Target, an alphaproteobacterial protein of the nuclear transport factor 2 family: MRTPELAFIEHECLRLQALYCHTADRGDVEGFVGLFAPTASITVPEHPSFTGHDAIRASIQALAASGVTFRHITTNGLIEATSADAARGSCYLVVFNSTAPADGDGWRPMSLPSTVGQYDDTFVRTPQGWRFQSRVLTRVFRRLDDPILAAARGAQQ

Starting design, a 67-residue minibinder: MSKHTILTDEQAEVIAREVMESLKNPDEPDSLEATKAFVKVLIAENEDYTLSSKPGDIARALIFLIQ

Predicted complex (target, then binder):
Amino acid sequence: MRTPELAFIEHECLRLQALYCHTADRGDVEGFVGLFAPTASITVPEHPSFTGHDAIRASIQALAASGVTFRHITTNGLIEATSADAARGSCYLVVFNSTAPADGDGWRPMSLPSTVGQYDDTFVRTPQGWRFQSRVLTRVFRRLDDPILAAARGAQQ
Amino acid sequence: MSKHTILTDEQAEVIAREVMESLKNPDEPDSLEATKAFVKVLIAENEDYTLSSKPGDIARALIFLIQ
């Protein structure tokens, strides 16, 4: 069943999974938004979902402006074409985040990951190439003492 | 019916300033306008978030979205 066309679809969708992490971590707003079809969504079950380019742009703009340093590390990517123009996939996710400034050597202190979990994705072929149609995050492990989340909770009156 | 709450600019600014305060985000340029846009979208698209939501819950939503 594996053909050159199916291999190309897998390659393009795996590339999108990687570009998500690169563009998000760099604060490359239009590069991030451009990975998604115009009707695409990002969802965290029991948490907010964001649909369409305007919502996705607002999210990544606010995150980039937050001053938080992120490293999204995804691995174990699997892609399955469901048609010539559609695919689904998954990958594992480890996220580190920090508000700590870099020291004189350019390092930030190492910490525990804030989240370990997975993405479940769907993809569509558009005239401009393959794009995310949906990304759903499932958190499996979460750092309970995350300083960023503790600071956010501390603003409660 | 109310999950499509559309905030005025003034309502969004009040909430956004409280969210930025909860994140301790004093030095990022354009942070107010970006946070306002996020708050407007969050409340418009997610029925669990309203004008009465705690700023810390909104700040957590932002941090969790990209995780």

The binder's second helix lay across target P48, F50 and the helical stretch from A55 to A65. Its third helix met target I148, L149 and R153, and its C-terminal tail reached strand residues including V95, T115 and Y119. All structures and binding effects described here were computed, and none was measured.

The first variant carried N46→L, at a binder loop residue that rested on target P48 and hydrogen-bonded to the backbone of S49. The predicted binding verdict was worse than for the starting design. No reliable pose emerged, but leucine's side chain cannot form hydrogen bonds, which may have cost the loop its hold on the strand.

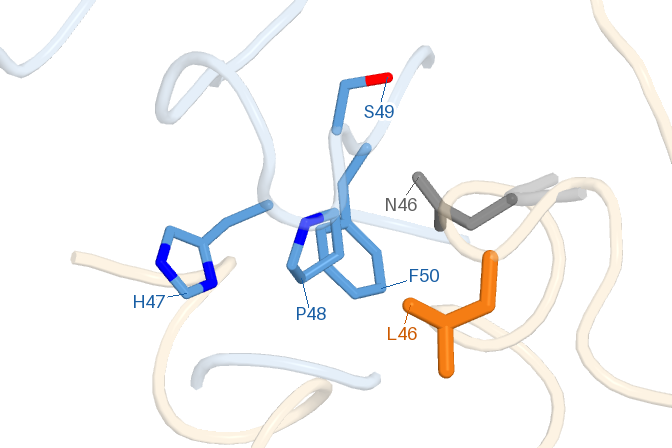
N46→L overlaid on the earlier pose near target P48 and S49, with the old side chain gray, the new one orange and target residues blue. Dashes in these pictures mark polar contacts in a single prediction; a bond that most other predictions lack is treated as absent in the text.

F38→Y added a hydroxyl to a second-helix ring that packed against target F50, S59 and A62. With it, contact with the target was expected to weaken. The variant could not be placed with confidence; possibly the snug site had no room or partner for a polar tip.

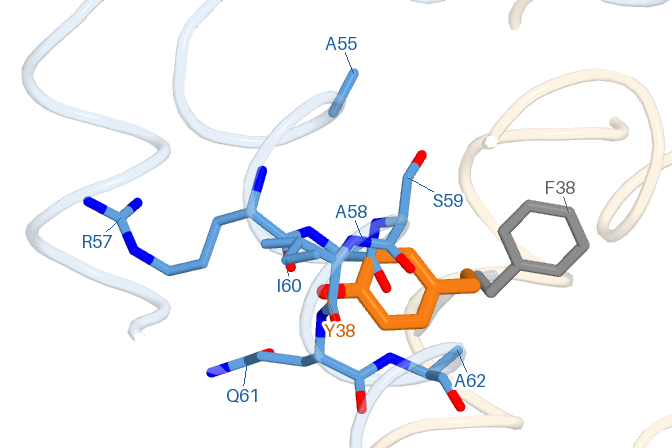
F38→Y overlaid on the earlier pose, beside target A58, S59 and A62.

R60→E reversed the charge of a third-helix residue that lay against target R153. Predicted binding went up, and the variant became the running best. E60 formed a salt bridge with R153 and touched target H47 and L149, while binder D57 also paired with R153. Turning repulsion into attraction was the likely benefit.

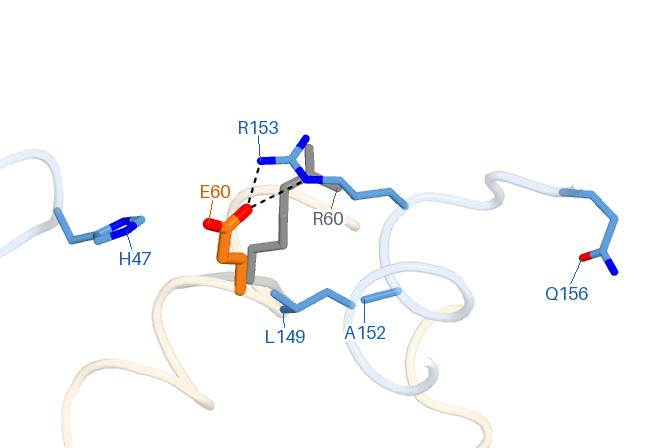
R60→E with target H47, L149 and R153.

S22→V modified the first helix, where serine touched target A152 and shared a backbone hydrogen bond with it. Modelled affinity rose sharply, and the substitution joined R60→E in the running best. Valine packed against target A151 and A152, whose methyl groups probably favored a nonpolar partner. Binder L23 also gained contacts with target S66, G67 and V68, although the E60 salt bridge and the hydrogen bonds from binder E45 and N46 were lost.

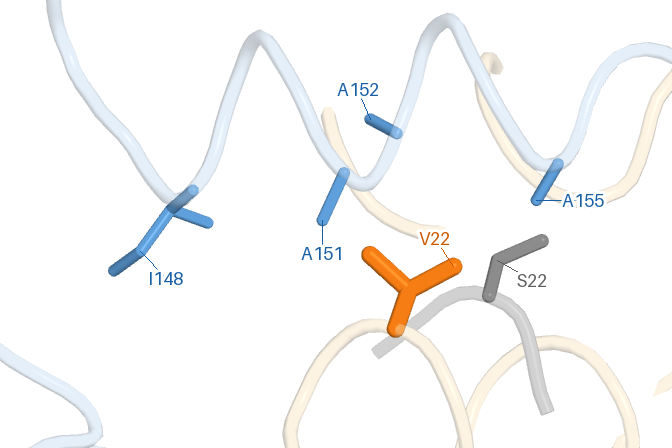
S22→V with target A151, A152 and A155.

F38→Y + G56→D + L62→Q altered the ring on target F50, a glycine grazing target A152, and a leucine against target S59, A62 and L63. The computed verdict was much worse binding. Y38 kept target F50 and A62, D56 touched A152, and Q62 kept only A62. Added polarity in a packed region probably hurt, though the individual shares could not be separated.

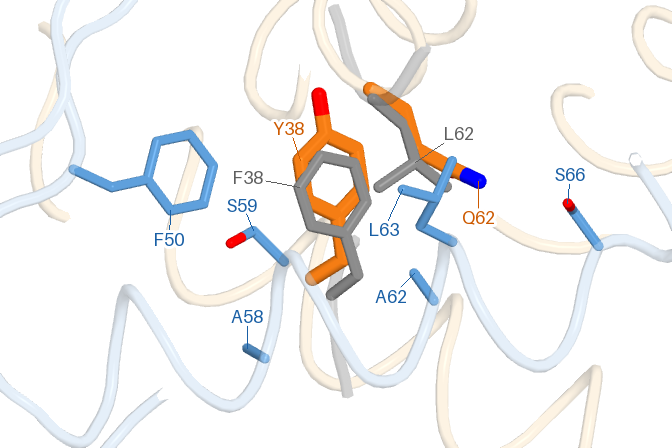
F38→Y and L62→Q with target F50, S59, A62 and L63.

S31→K lengthened a second-helix residue that hydrogen-bonded to the backbone of target A65. When it was applied, the association was predicted to weaken greatly. Lysine kept the bond and added packing on A65, so its own contacts did not explain the drop. Elsewhere, binder L23 lost its hold on target S66 to V68.

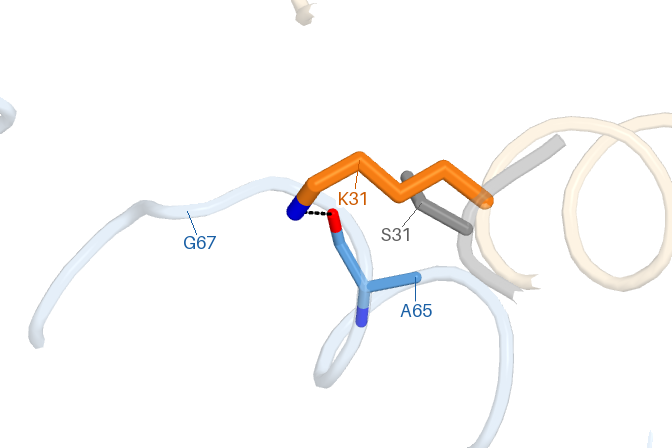
S31→K with target A65 and G67.

L62→I moved the branch point of the third-helix leucine lying on target S59, A62 and L63. Predicted binding went down steeply. Isoleucine reached only A62, and the binder's L23 contacts again disappeared. Since glutamine had shown the same reduced reach, the site seemed to need leucine's shape, with hydrophobicity alone insufficient.

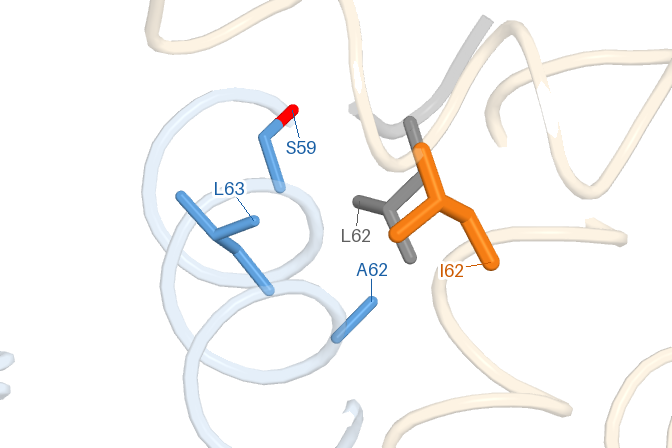
L62→I with target S59, A62 and L63.

K54→E + P55→I + F64→Y changed residues that respectively touched target Q156, brushed A155, and packed against R139 and L149. Computed affinity fell by a wide margin. E54 stayed on Q156, I55 made no lasting contact, and Y64 met target H47 and hydrogen-bonded to R139 but left L149. Lost nonpolar packing or removal of the proline at the start of the third helix could have contributed.

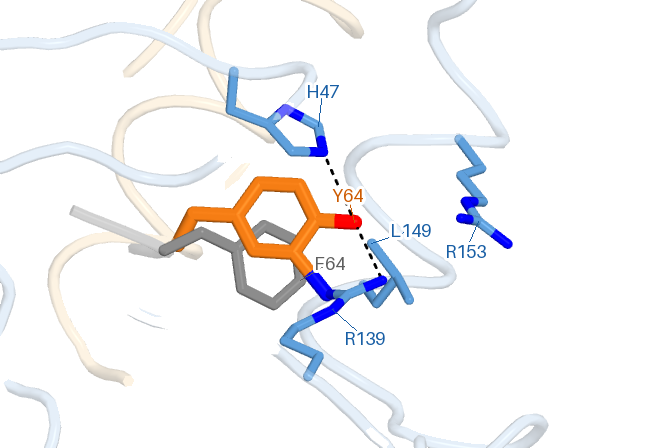
F64→Y with target H47, R139 and L149.

L65→G removed a third-helix side chain packed against target I42, F50 and S59. The predicted verdict was about level, and the substitution was not kept. Glycine only skimmed the target, but binder E60 regained its salt bridge to target R153, and the backbone of binder F64 bonded to target R139. These gains may have offset the lost packing.

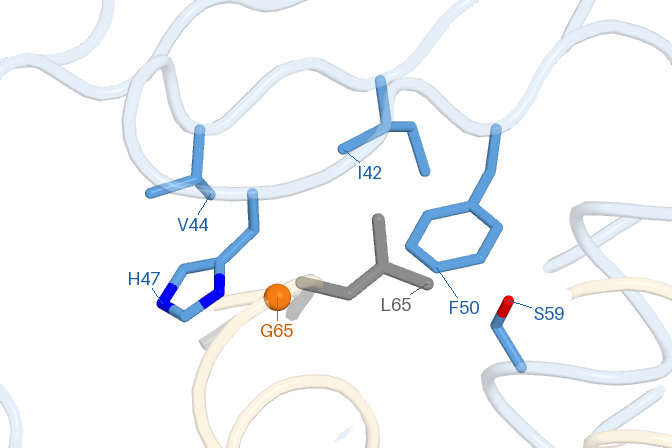
L65→G with target I42, F50 and S59.

E60→Q neutralized the binder glutamate, which in the running best rested on target L149. Contact with the target was expected to become much weaker. Glutamine kept L149 and added target A152, while the binder's L23 contacts were lost. A negative charge near target R153 probably mattered, even though the running best showed no direct salt bridge from this position.

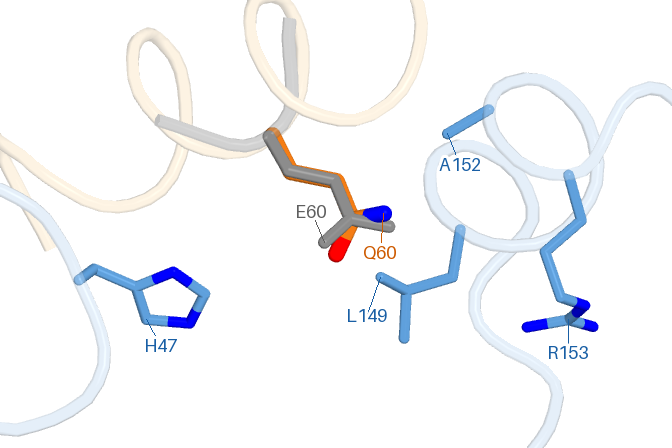
E60→Q with target L149, A152 and R153.

S31→K + E45→Q + L65→G replaced the serine bonded to target A65, a second-helix glutamate that scarcely reached target T51 and A55, and the leucine on target I42, F50 and S59. Modelled binding went up, and all three entered the running best. K31 bonded to and packed on A65, Q45 bonded to the T51 backbone, and G65 made only glancing contact. Binder N46, E60 and F64 gained polar links to target S49, R153 and R139, respectively.

Alone, S31→K had been very unfavorable and L65→G neutral, while E45→Q was not isolated, so the gain belonged to the combination. The binder's L23 contacts with target S66 and G67 vanished here too, suggesting that their loss did not fully explain the earlier declines.

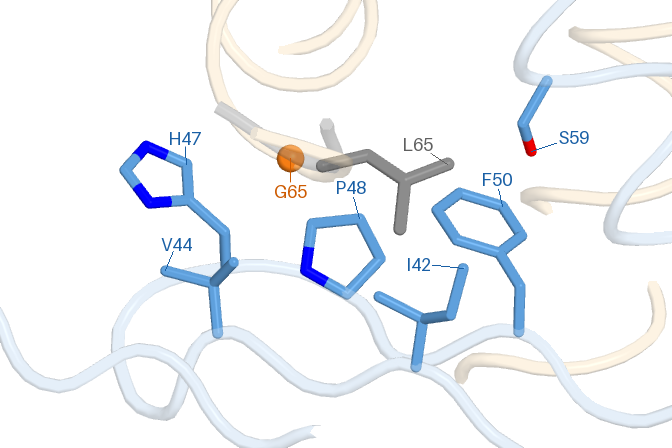
L65→G with target I42, V44, P48 and F50.

D57→L modified a third-helix residue that hydrogen-bonded to target Q156. Predicted affinity held roughly steady, and aspartate was retained. Leucine packed against Q156 while binder G56 and E60 took up hydrogen bonds to it, apparently an even exchange.

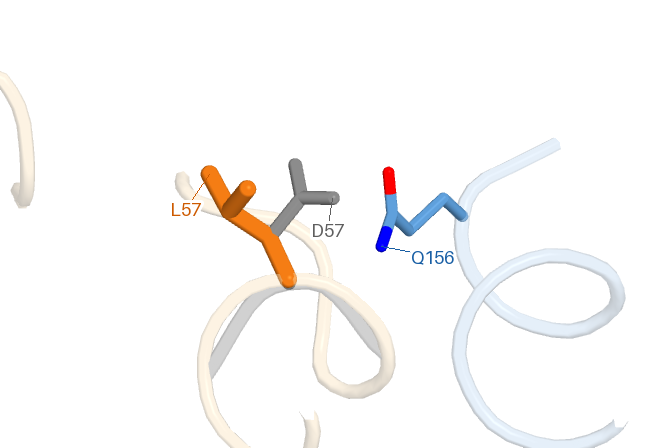
D57→L with target Q156.

T5→I + K40→D + A44→E changed one loop and two second-helix positions, none in stable contact with the target. The computed verdict was worse binding. The new residues also stayed clear, and binder Q67 lost a hydrogen bond to target R139. The contacts explained little; the added negative charge may have acted indirectly.

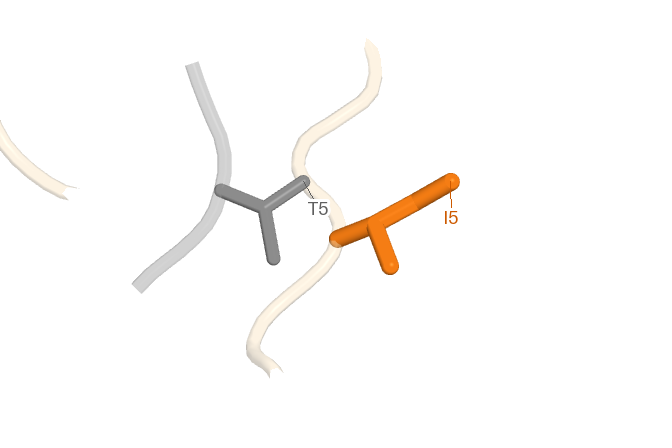
T5→I, with no target residue near enough to be drawn.

N25→Y + F38→R + I63→V altered a loop residue on target S66, the ring on target F50, S59 and A62, and an isoleucine on target F70 and I148. The interaction was predicted to weaken severely. No dependable pose was obtained. Burying a charge at binder position 38 was a plausible cause, given the tyrosine result, but the other substitutions could have contributed.

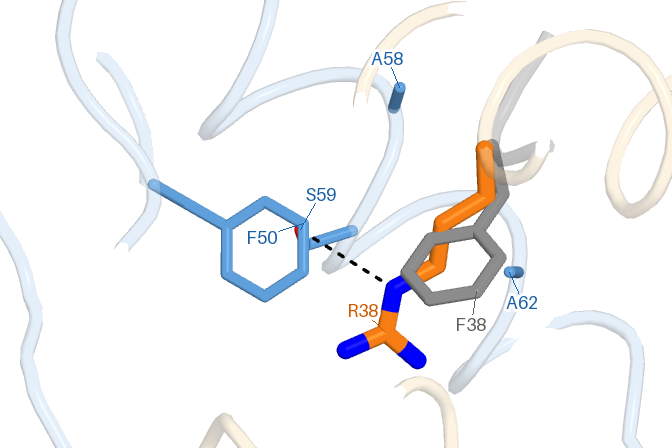
F38→R with target F50, S59 and A62.

K31→E reversed the charge of the lysine that packed on target A65 and bonded to its backbone. Predicted binding went down. Glutamate kept the packing but lost the bond, probably because, unlike serine and lysine, it could not donate a hydrogen to a backbone carbonyl.

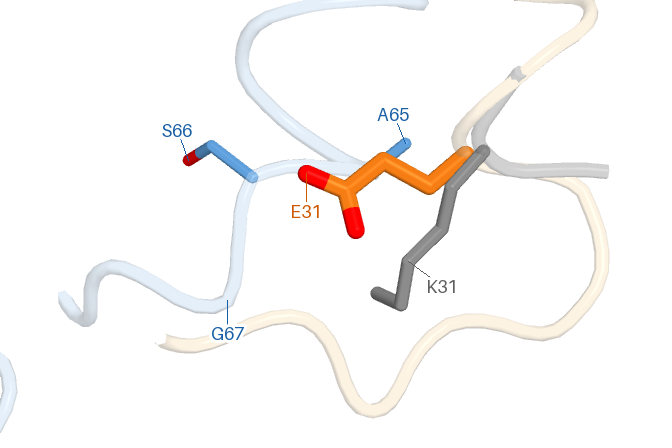
K31→E with target A65, S66 and G67.

L42→R modified the second-helix leucine covering target P48 and F50. Modelled affinity fell sharply. Arginine kept both contacts and bonded to the P48 backbone, but binder A34, V41 and N46 lost their links to target Q61, F50 and S49, respectively. The long, charged side chain likely unsettled the helix on this nonpolar patch.

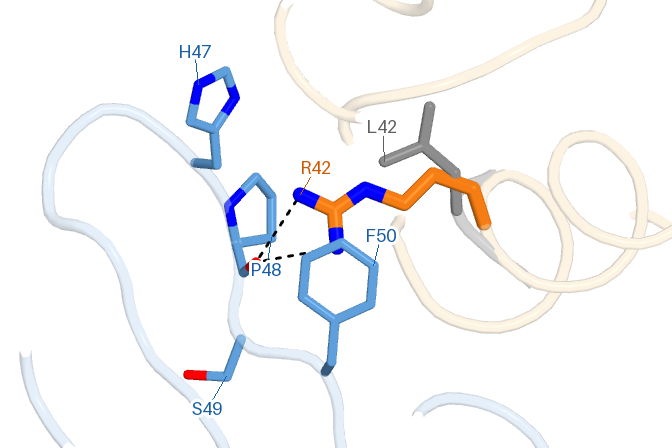
L42→R with target P48, S49 and F50.

The best design overall carried S22→V + S31→K + E45→Q + R60→E + L65→G. It was predicted to bind far better than the start, with a confidently modelled interface.

Final design: MSKHTILTDEQAEVIAREVMEVLKNPDEPDKLEATKAFVKVLIAQNEDYTLSSKPGDIAEALIFGIQ

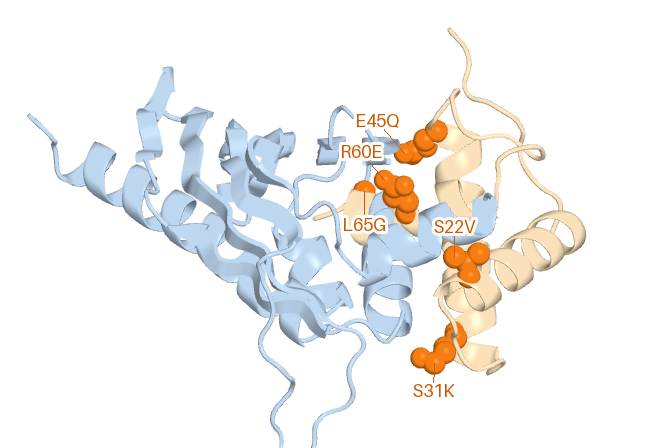
The final complex, with the target pale blue, the binder pale orange and side chains that differ from the start as orange spheres.

The predictions favored a nonpolar center of well-fitted side chains: binder F38 and L42 around target F50, and leucine at binder position 62 against target A62. Binder I63 and F64 extended this packing toward target I148 and L149, though neither was varied alone. At the edges, the predictions preferred a small hydrophobic residue at binder position 22, facing the alanines of the target's C-terminal helix, and an acid at position 60, which in the final design paired with target R142 and R153.

They also favored hydrogen-bond donors at binder positions 31 and 46 for the target backbone at A65 and S49, with binder K31, Q45 and G65 supported as an improvement only together. Binder position 57 tolerated either aspartate or leucine. The predictions argued against polar or charged groups in the nonpolar center, isoleucine at position 62, a neutral or positive residue at position 60, and an added hydrogen bond that came at the expense of surrounding packing.